The starting design was a 67-residue minibinder that rested its first and third helices against a mostly helical surface of its target, a YkgJ family cysteine cluster protein from Bacteriovoracaceae. Every structure and outcome we will discuss was computed, so each statement about binding is a prediction from a modelled interface, not a measurement.

The target sequence: MNTPNPVISLQENASSFFEKVYSKNIDQMQCKQGCSKCCQTDISIFEVEAQRVRDWFNSLDSEKRNSLRQTWQIEGDKKNCVFLVNDSCTIYEARPLICRTQGLPLYLSSENSLDYCRLNFEKGDPDKSDWLNLERMNTLLSIAAKSIKKDERVRLVKLKKELQAL

The starting binder: MTKEEFEKYLLLILEAFARRDPKAIEIAKEGVEKAEGSEDEELRDEFFDNVEFLFPYYGKKPEKIFK

Predicted complex (target, then binder):
């Protein structure tokens, strides 16, 4: 495979956008490193993102892979993401797109609506330059998913089981 | 700009960024020129917005793309 997964570009761009918005609004945003409150759901991701997680996992040496598998055998709170252990995301480097945008002002242009964490921006509205357009992000993600001709979703619970069985 | 061209250029840009290929800028310029000639103003504006979103990832302003 000579072409890297195109979702990497989108995921890295989302992380950079979050860091920019967070830095600009540090006194109004409660989303700090180590906060895991947004990791409390069992989500599904596009196959193109699941493949990014698999590729990342397989790029680790065998000692690290085995260490992660042992960590994942710990029974967690069923309300939490299956990859969350000790308040840390165990797939942090390969986080899906949605996990990188939590806490941002999320704009849905078709409904002209803005959604953000109630703990953020209590003193005033977020600047429009800090809004993440969800429809734009979803368009780009859909384009990336079409590149592998697999636009199905994979539950993170099933993805973890796959990685545990390797 | 057609819907097919819209998707084609955005995918090419995403792939070029994933490869760290400097041609990503030239691909984006080509797409912008096609979009500037488009009679579909909504699709044109959406294309511009997506290109602008993608370029901050590489720490570059798209001044060469948007004349």
């Amino acid at each position: 495979m000579n072409t890297p997964n195109p979702v990497i570009s989108l995921q890295e761009n989302a992380s950079s956008f979050f860091e920019k918005v967070y830095s600009k609004n540090i006194d109004q945003m409660q989303c700090k490193q180590g906060c895991s409150k947004c990791c409390q759901t069992d989500i599904s991701i596009f196959e193109v993102e699941a493949q990014r997680v698999r590729d990342w996992f397989n790029s680790l040496d065998s000692e690290k892979r085995n260490s992660l598998r042992q960590t994942w055998q710990i029974e967690g709170d069923k309300k939490n993401c299956v990859f969350l252990v000790n308040d840390s995301c165990t797939i942090y480097e390969a986080r899906p797109l949605i996990c990188r945008t939590q806490g941002l002002p999320l704009y849905l242009s078709s409904e002209n609506s803005l959604d953000y964490c109630r703990l953020n921006f209590e003193k005033g509205d977020p600047d429009k330059s800090d809004w993440l357009n969800l429809e734009r992000m979803n368009t780009l993600l859909s384009i990336a998913a079409k590149s592998i001709k697999k636009d199905e979703r994979v539950r993170l619970v099933k993805l973890k089981k796959e990685l545990q069985a390797l | 700009m057609t819907k097919e061209e819209f998707e084609k250029y955005l995918l090419l840009i995403l792939e070029a960024f994933a490869r760290r290929d400097p041609k990503a800028i030239e691909i984006a310029k080509e797409g912008v020129e096609k979009a500037e000639g488009s009679e579909d103003e909504e699709l044109r504006d959406e294309f511009f917005d997506n290109v602008e979103f993608l370029f901050p990832y590489y720490g570059k302003k798209p001044e060469k793309i948007f004349k």

On the binder's first helix, Leu10 and Leu11 covered the target's Ile143, while Glu7 formed a salt bridge with the target's Lys146. On the third helix, Phe53 lay among the target's Leu10, Asn13, Leu132, Arg136 and Leu140, and Asp49 paired with that same arginine. A script chose the mutations, applying them at each step to the best design so far, our baseline.

## Step 1: Position 11

Leu11 to Glu is worth a look, because it plainly impaired predicted binding. This first-helix leucine had touched the target's Pro6, Ile143 and Ser147, and with glutamate the complex could not be modelled reliably. A negative charge may have been costly beside those uncharged residues. We kept the starting design.

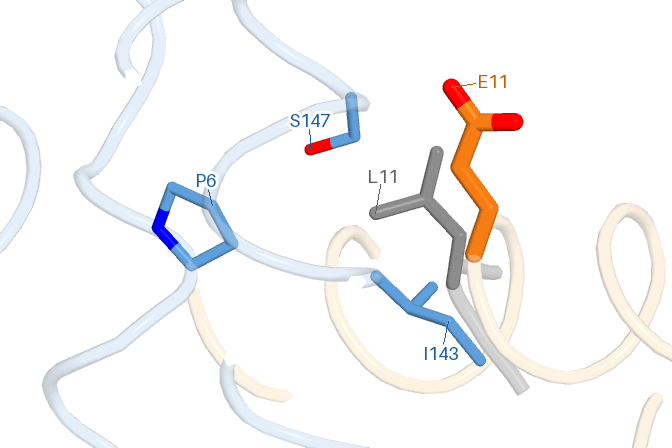
Leu11 to Glu is shown near the target's Pro6, Ile143 and Ser147, with the old side chain gray, the new one orange and target residues blue. In every panel, a dashed line is a polar contact in that particular model; a bond that most other predictions lack is treated as absent in the text.

## Step 2: Positions 46 and 57

It seemed that Glu46 to Asp and Tyr57 to Phe, placed together in the third helix, were highly favorable to predicted binding. Glu46 had only grazed the target's Thr139, whereas the shorter aspartate formed a salt bridge with Arg136. Tyr57 had made no lasting contact, but phenylalanine settled against the target's Leu10, Asn13, Ala14, Phe17 and Leu132.

Losing the hydroxyl plausibly let the ring enter this largely nonpolar patch, though we cannot divide the credit between the mutations. The binder's Tyr58 also gained a hydrogen bond to the target's Ser9. This double mutant became the baseline.

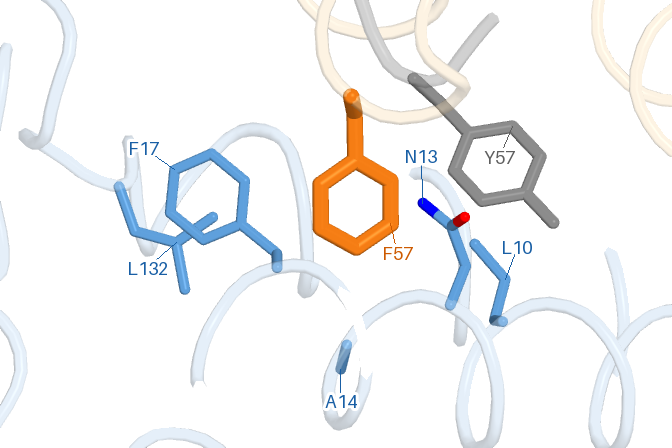
Tyr57 to Phe is shown by the target's Leu10, Asn13, Ala14, Phe17 and Leu132, with the old binder laid onto the new pose.

## Step 3: Position 19

Once Arg19 was changed to Tyr, the binder was predicted to hold the target far more loosely. This first-helix arginine had leaned on the target's Pro4. Tyrosine kept that contact and added hydrogen bonds to the backbone of Asn2 and Thr3, but the binder's Leu14 lost the target's Leu140. Perhaps contacts with a flexible chain end were poor compensation. Arginine stayed.

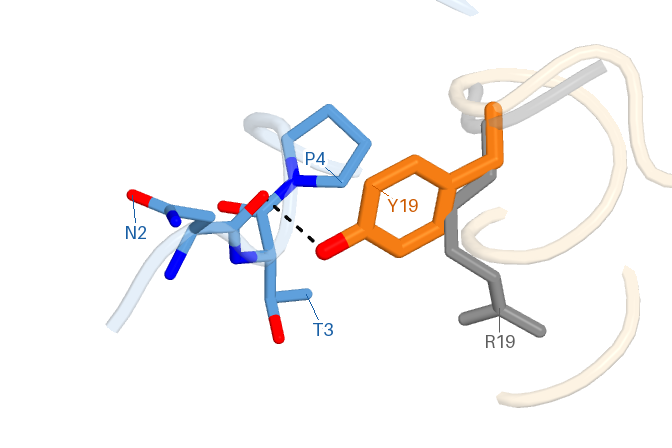
Arg19 to Tyr is shown by the target's Asn2, Thr3 and Pro4, with the old binder laid onto the new pose.

## Step 4: Position 50

All told, the Asn50 to His variant was predicted to bind plainly more strongly. In the baseline, this third-helix asparagine had only skimmed the target's Arg136, Thr139 and Leu140, and histidine now rested against them. Its larger, flat ring probably filled the space while remaining polar enough for such mixed surroundings. We carried His50 forward in the new baseline.

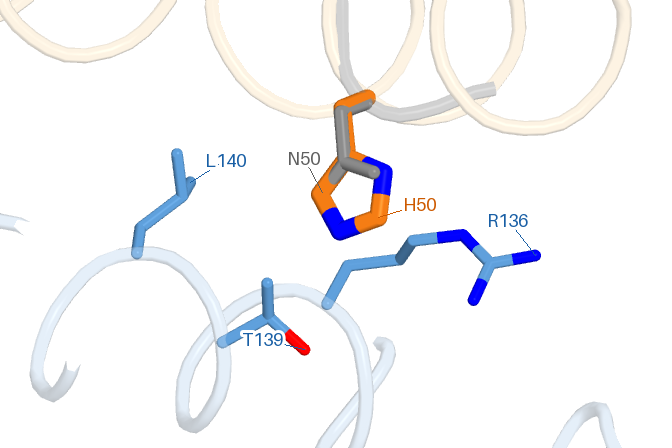
Asn50 to His is shown with the target's Arg136, Thr139 and Leu140.

## Step 5: Position 11

The effect of Leu11 to Lys on predicted binding was about neutral. Lysine kept the leucine's contact with the target's Ser147 but gave up Ile143. So leucine was not essential here, and lysine's long, flexible chain may have carried its charge out to water in a way glutamate's could not. The baseline stood.

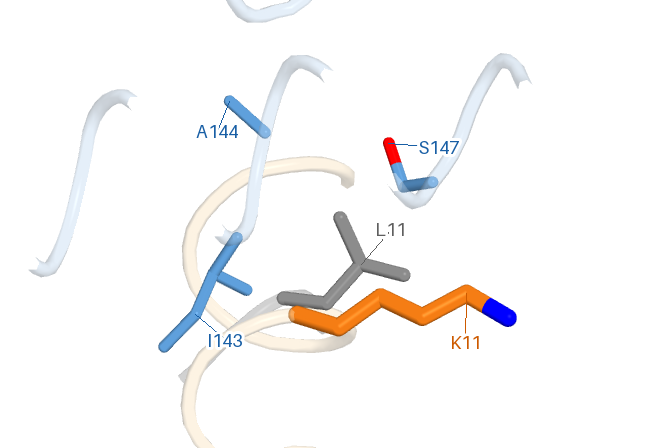
Leu11 to Lys is shown with the target's Ile143, Ala144 and Ser147.

## Step 6: Positions 7 and 11

The binder bearing Glu7 to Pro and Leu11 to Met was predicted to stick far worse than the baseline. The original residues had spanned the target's Ile143, Lys146 and Ser147, and the variant gave no trustworthy placement. Proline lacks the backbone hydrogen that a helix needs, making it a natural suspect, but it was never tested alone. We kept neither mutation.

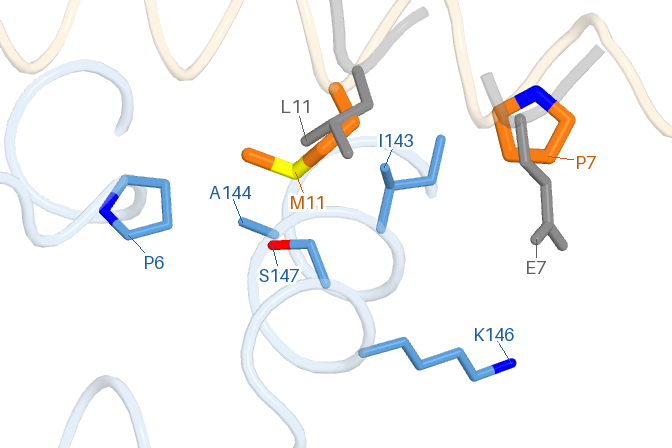
Glu7 to Pro and Leu11 to Met are shown with the target's Pro6, Ile143, Ala144, Lys146 and Ser147.

## Step 7: Position 58

Tyr58 to Lys deserves a look, because it severely impaired modelled binding. This third-helix tyrosine had lain against the target's Ser9, Leu10 and Asn13, hydrogen bonding to the serine and to the leucine's backbone. Lysine merely brushed the target's Lys20. Apparently a flexible, charged chain could not replace a ring tipped with a hydroxyl, and we set it aside.

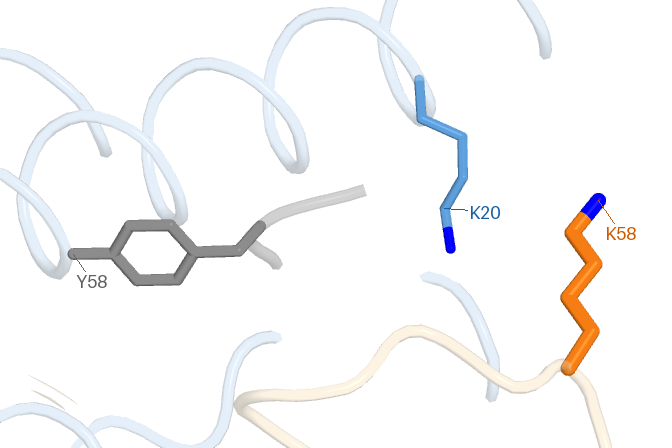
Tyr58 to Lys is shown with the target's Lys20, with the old binder laid onto the new pose.

## Step 8: Position 7

It seemed that Glu7 to Tyr, placed in the baseline, was inconsequential for predicted binding. Tyrosine preserved the contact with the target's Ile143 but lost the salt bridge to Lys146. That suggests the charge pair was dispensable, as exposed ones often are, or that the ring made up for it. The baseline retained glutamate.

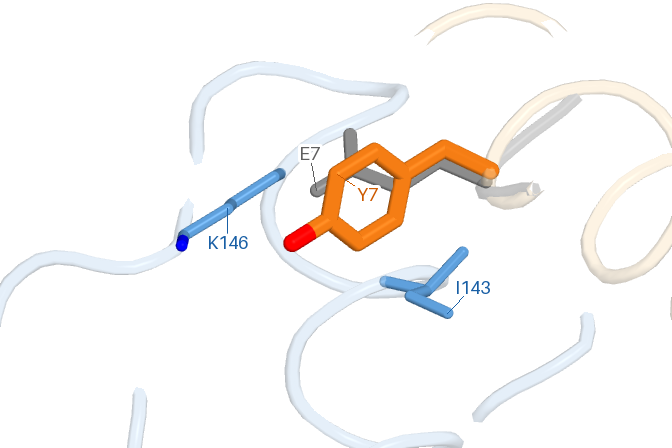
Glu7 to Tyr is shown with the target's Ile143 and Lys146.

## Step 9: Position 57

Once Phe57 was changed to Leu, the binder was expected to bind far more loosely. The ring had reached the target's Leu10, Asn13, Ala14 and Leu132, while leucine found no stable partner. The binder's Phe53 also lost the target's Asn133 and Met137. Being nonpolar was evidently not enough, and the site probably needed phenylalanine's reach and flat shape. Phe57 stayed.

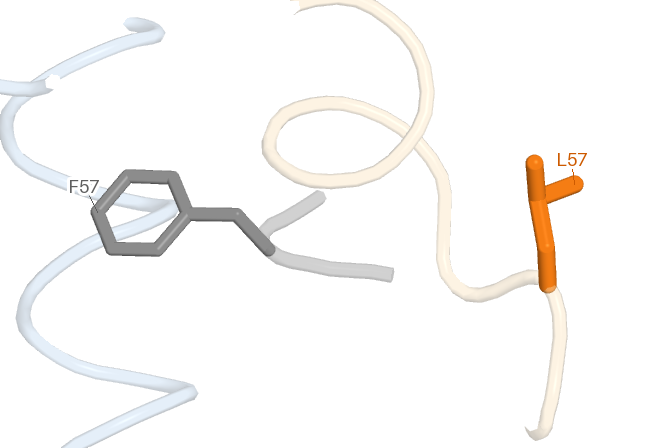
Phe57 to Leu is shown with the old binder laid onto the new pose and no target residue near enough to draw.

## Step 10: Positions 7 and 14

All told, the variant with Glu7 to Ile and Leu14 to Val was computed to bind much more weakly. Glu7 had met the target's Ile143 and Lys146, and Leu14 had bridged its Leu10 and Leu140. The variant had no dependable modelled position. Both replacements branch close to the backbone, which helices tend to disfavor, and valine is shorter than leucine, so either could have contributed. We dropped both.

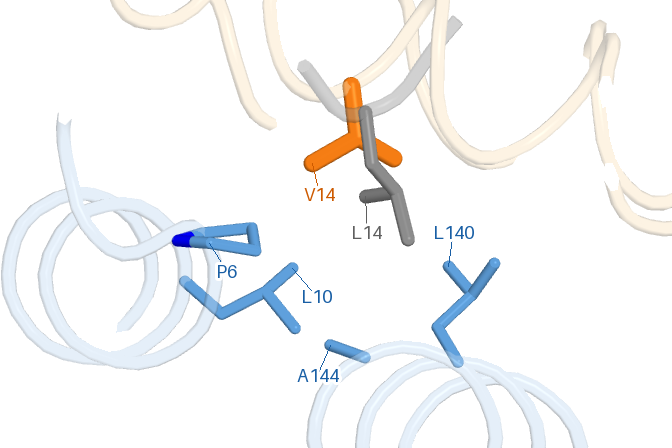
Leu14 to Val is shown with the target's Pro6, Leu10, Leu140 and Ala144.

## Step 11: Positions 11 and 53

The effect of Leu11 to Gln with Phe53 to Leu on predicted binding was strongly negative. Glutamine still touched the target's Ile143 and Ser147. Leu53 kept the target's Arg136, Met137 and Leu140 but lost Leu132 and Asn133, and the whole binder shifted, taking Glu7 away from its partners. The smaller side chain at 53 may have loosened an anchor, although this pair cannot prove it. Neither was kept.

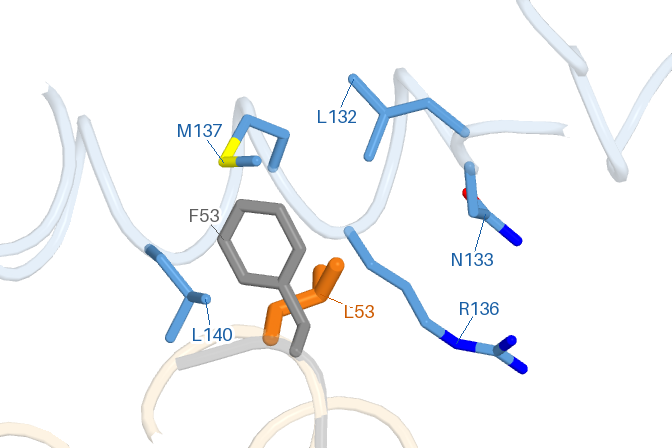
Phe53 to Leu is shown by the target's Leu132, Asn133, Arg136, Met137 and Leu140, with the old binder laid onto the new pose.

## Step 12: Positions 10 and 19

The binder bearing Leu10 to Met and Arg19 to Lys was predicted to hold on far worse than the baseline. Methionine still met the target's Leu140 and Ile143, and lysine still met Pro4, so the local contacts do not explain this. Elsewhere, the binder's Leu14 lost the target's Leu140, and Phe53 lost Asn133 and Arg136, hinting at altered seating. The baseline was unchanged.

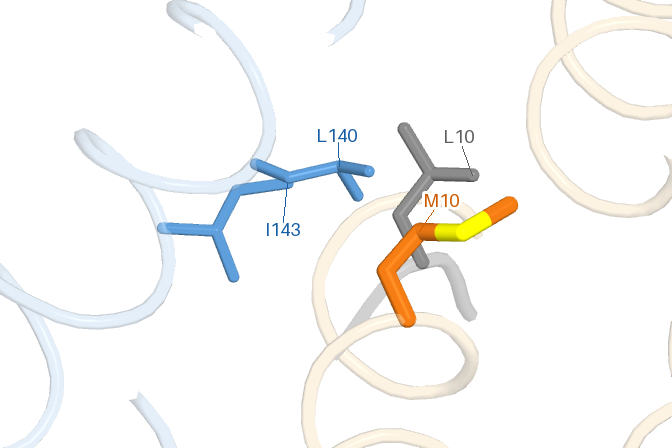
The binder's Leu10 to Met mutation is shown with the target's Leu140 and Ile143.

## Step 13: Position 58

Tyr58 to Asn is worth examining, because it sharply reduced predicted binding. Asparagine made a hydrogen bond to the target's Asn13, but gave up the tyrosine's hold on Ser9 and Leu10. Taken with the lysine result, this suggests that polarity alone could not substitute for the ring's length and surface. Tyrosine remained.

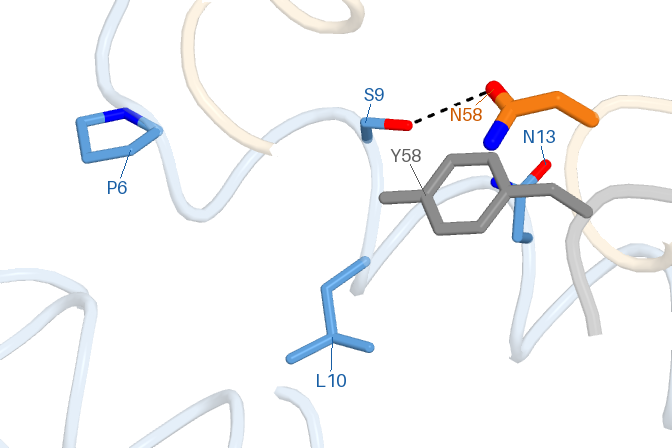
Tyr58 to Asn is shown with the target's Pro6, Ser9, Leu10 and Asn13.

## Step 14: Position 14

It seemed that Leu14 to Gly, placed in the baseline, was very unfavorable to predicted binding. Where leucine had touched the target's Leu10 and Leu140, glycine hardly reached even Asn13, and the binder's Tyr58 lost its hydrogen bond to the target's Ser9. Removing the side chain probably left a gap and made the first helix less stable. We retained leucine.

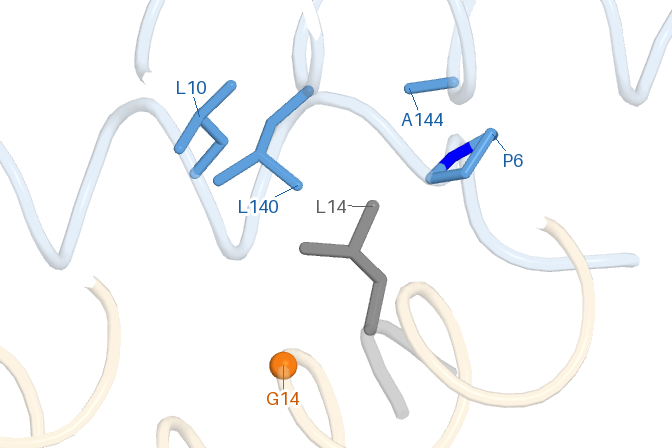
Leu14 to Gly is shown with the target's Pro6, Leu10, Leu140 and Ala144.

## Step 15: Position 15

Once Glu15 was changed to Tyr, the binder was modelled as binding much more loosely. This first-helix glutamate had scarcely met the target's Thr3 and Pro6, and tyrosine pressed against both. However, the binder's Leu14 lost the target's Leu10 and Leu140. As in step 3, a ring near the target's chain end may have pulled the binder away from more valuable contacts. Glutamate stayed.

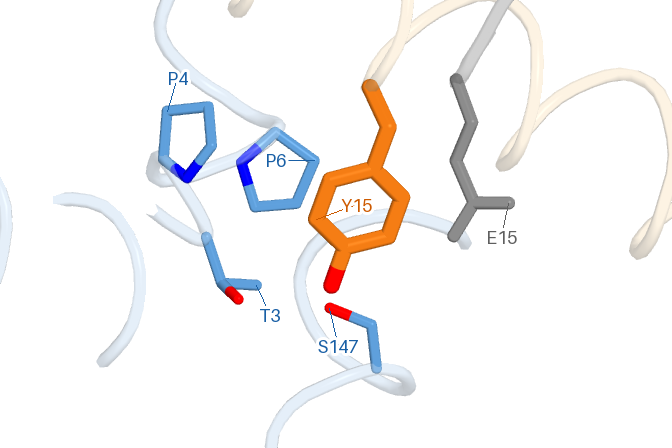
Glu15 to Tyr is shown with the target's Thr3, Pro4, Pro6 and Ser147.

## Step 16: Positions 7 and 57

All told, the variant with Glu7 to Lys and Phe57 to Val was predicted to bind far more weakly. Lys7 kept the target's Ile143 but lost the salt bridge to Lys146. Val57 touched only the target's Asn13, leaving Leu10, Ala14 and Leu132 behind. Steps 8 and 9 make the missing ring the likelier cause, though repulsion between the lysines could have contributed. Neither mutation was carried forward.

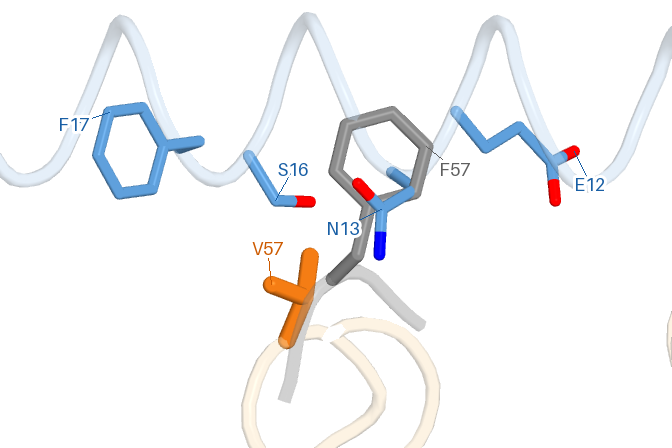
Phe57 to Val is shown by the target's Glu12, Asn13, Ser16 and Phe17, with the old binder laid onto the new pose.

## What the target wanted

The best design was the one from step 4, combining Glu46 to Asp, Asn50 to His and Tyr57 to Phe. Its interface was modelled with confidence, and it was predicted to bind far better than the start.

The final binder: MTKEEFEKYLLLILEAFARRDPKAIEIAKEGVEKAEGSEDEELRDDFFDHVEFLFPFYGKKPEKIFK

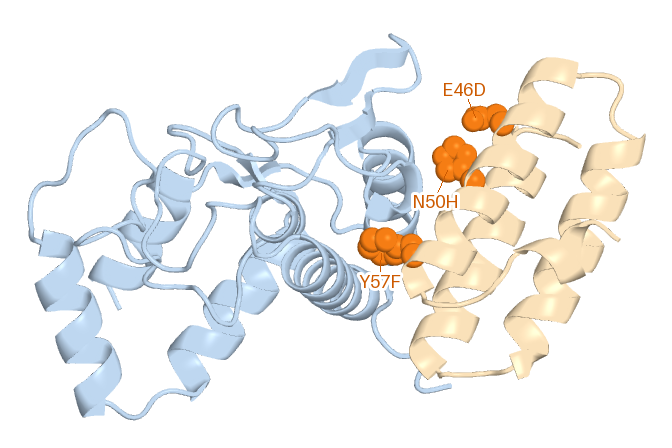
The final complex is shown with the target pale blue, the binder pale orange and the side chains that differ from the start as orange spheres.

The predictions favored a row of rings on the binder's third helix. His50 suited the target's Arg136, Thr139 and Leu140, Phe57 suited the patch around its Leu10, Ala14 and Leu132, and Tyr58 supplied both surface and hydrogen bonding around its Ser9. Phe53 and the aspartates at 46 and 49 surrounded the target's Arg136, though none was tested alone.

On the binder's first helix, the predictions favored leucine at 14, reaching the target's Leu10 and Leu140. Positions 7 and 11 had some freedom, accepting tyrosine and lysine respectively. The modelled results argued against glutamate at 11, tyrosine at 15 or 19, and shrinking the side chain at 14 or giving up the ring at 57 or 58. Above all, they favored filling the surface between the target's helices over adding contacts at its chain end.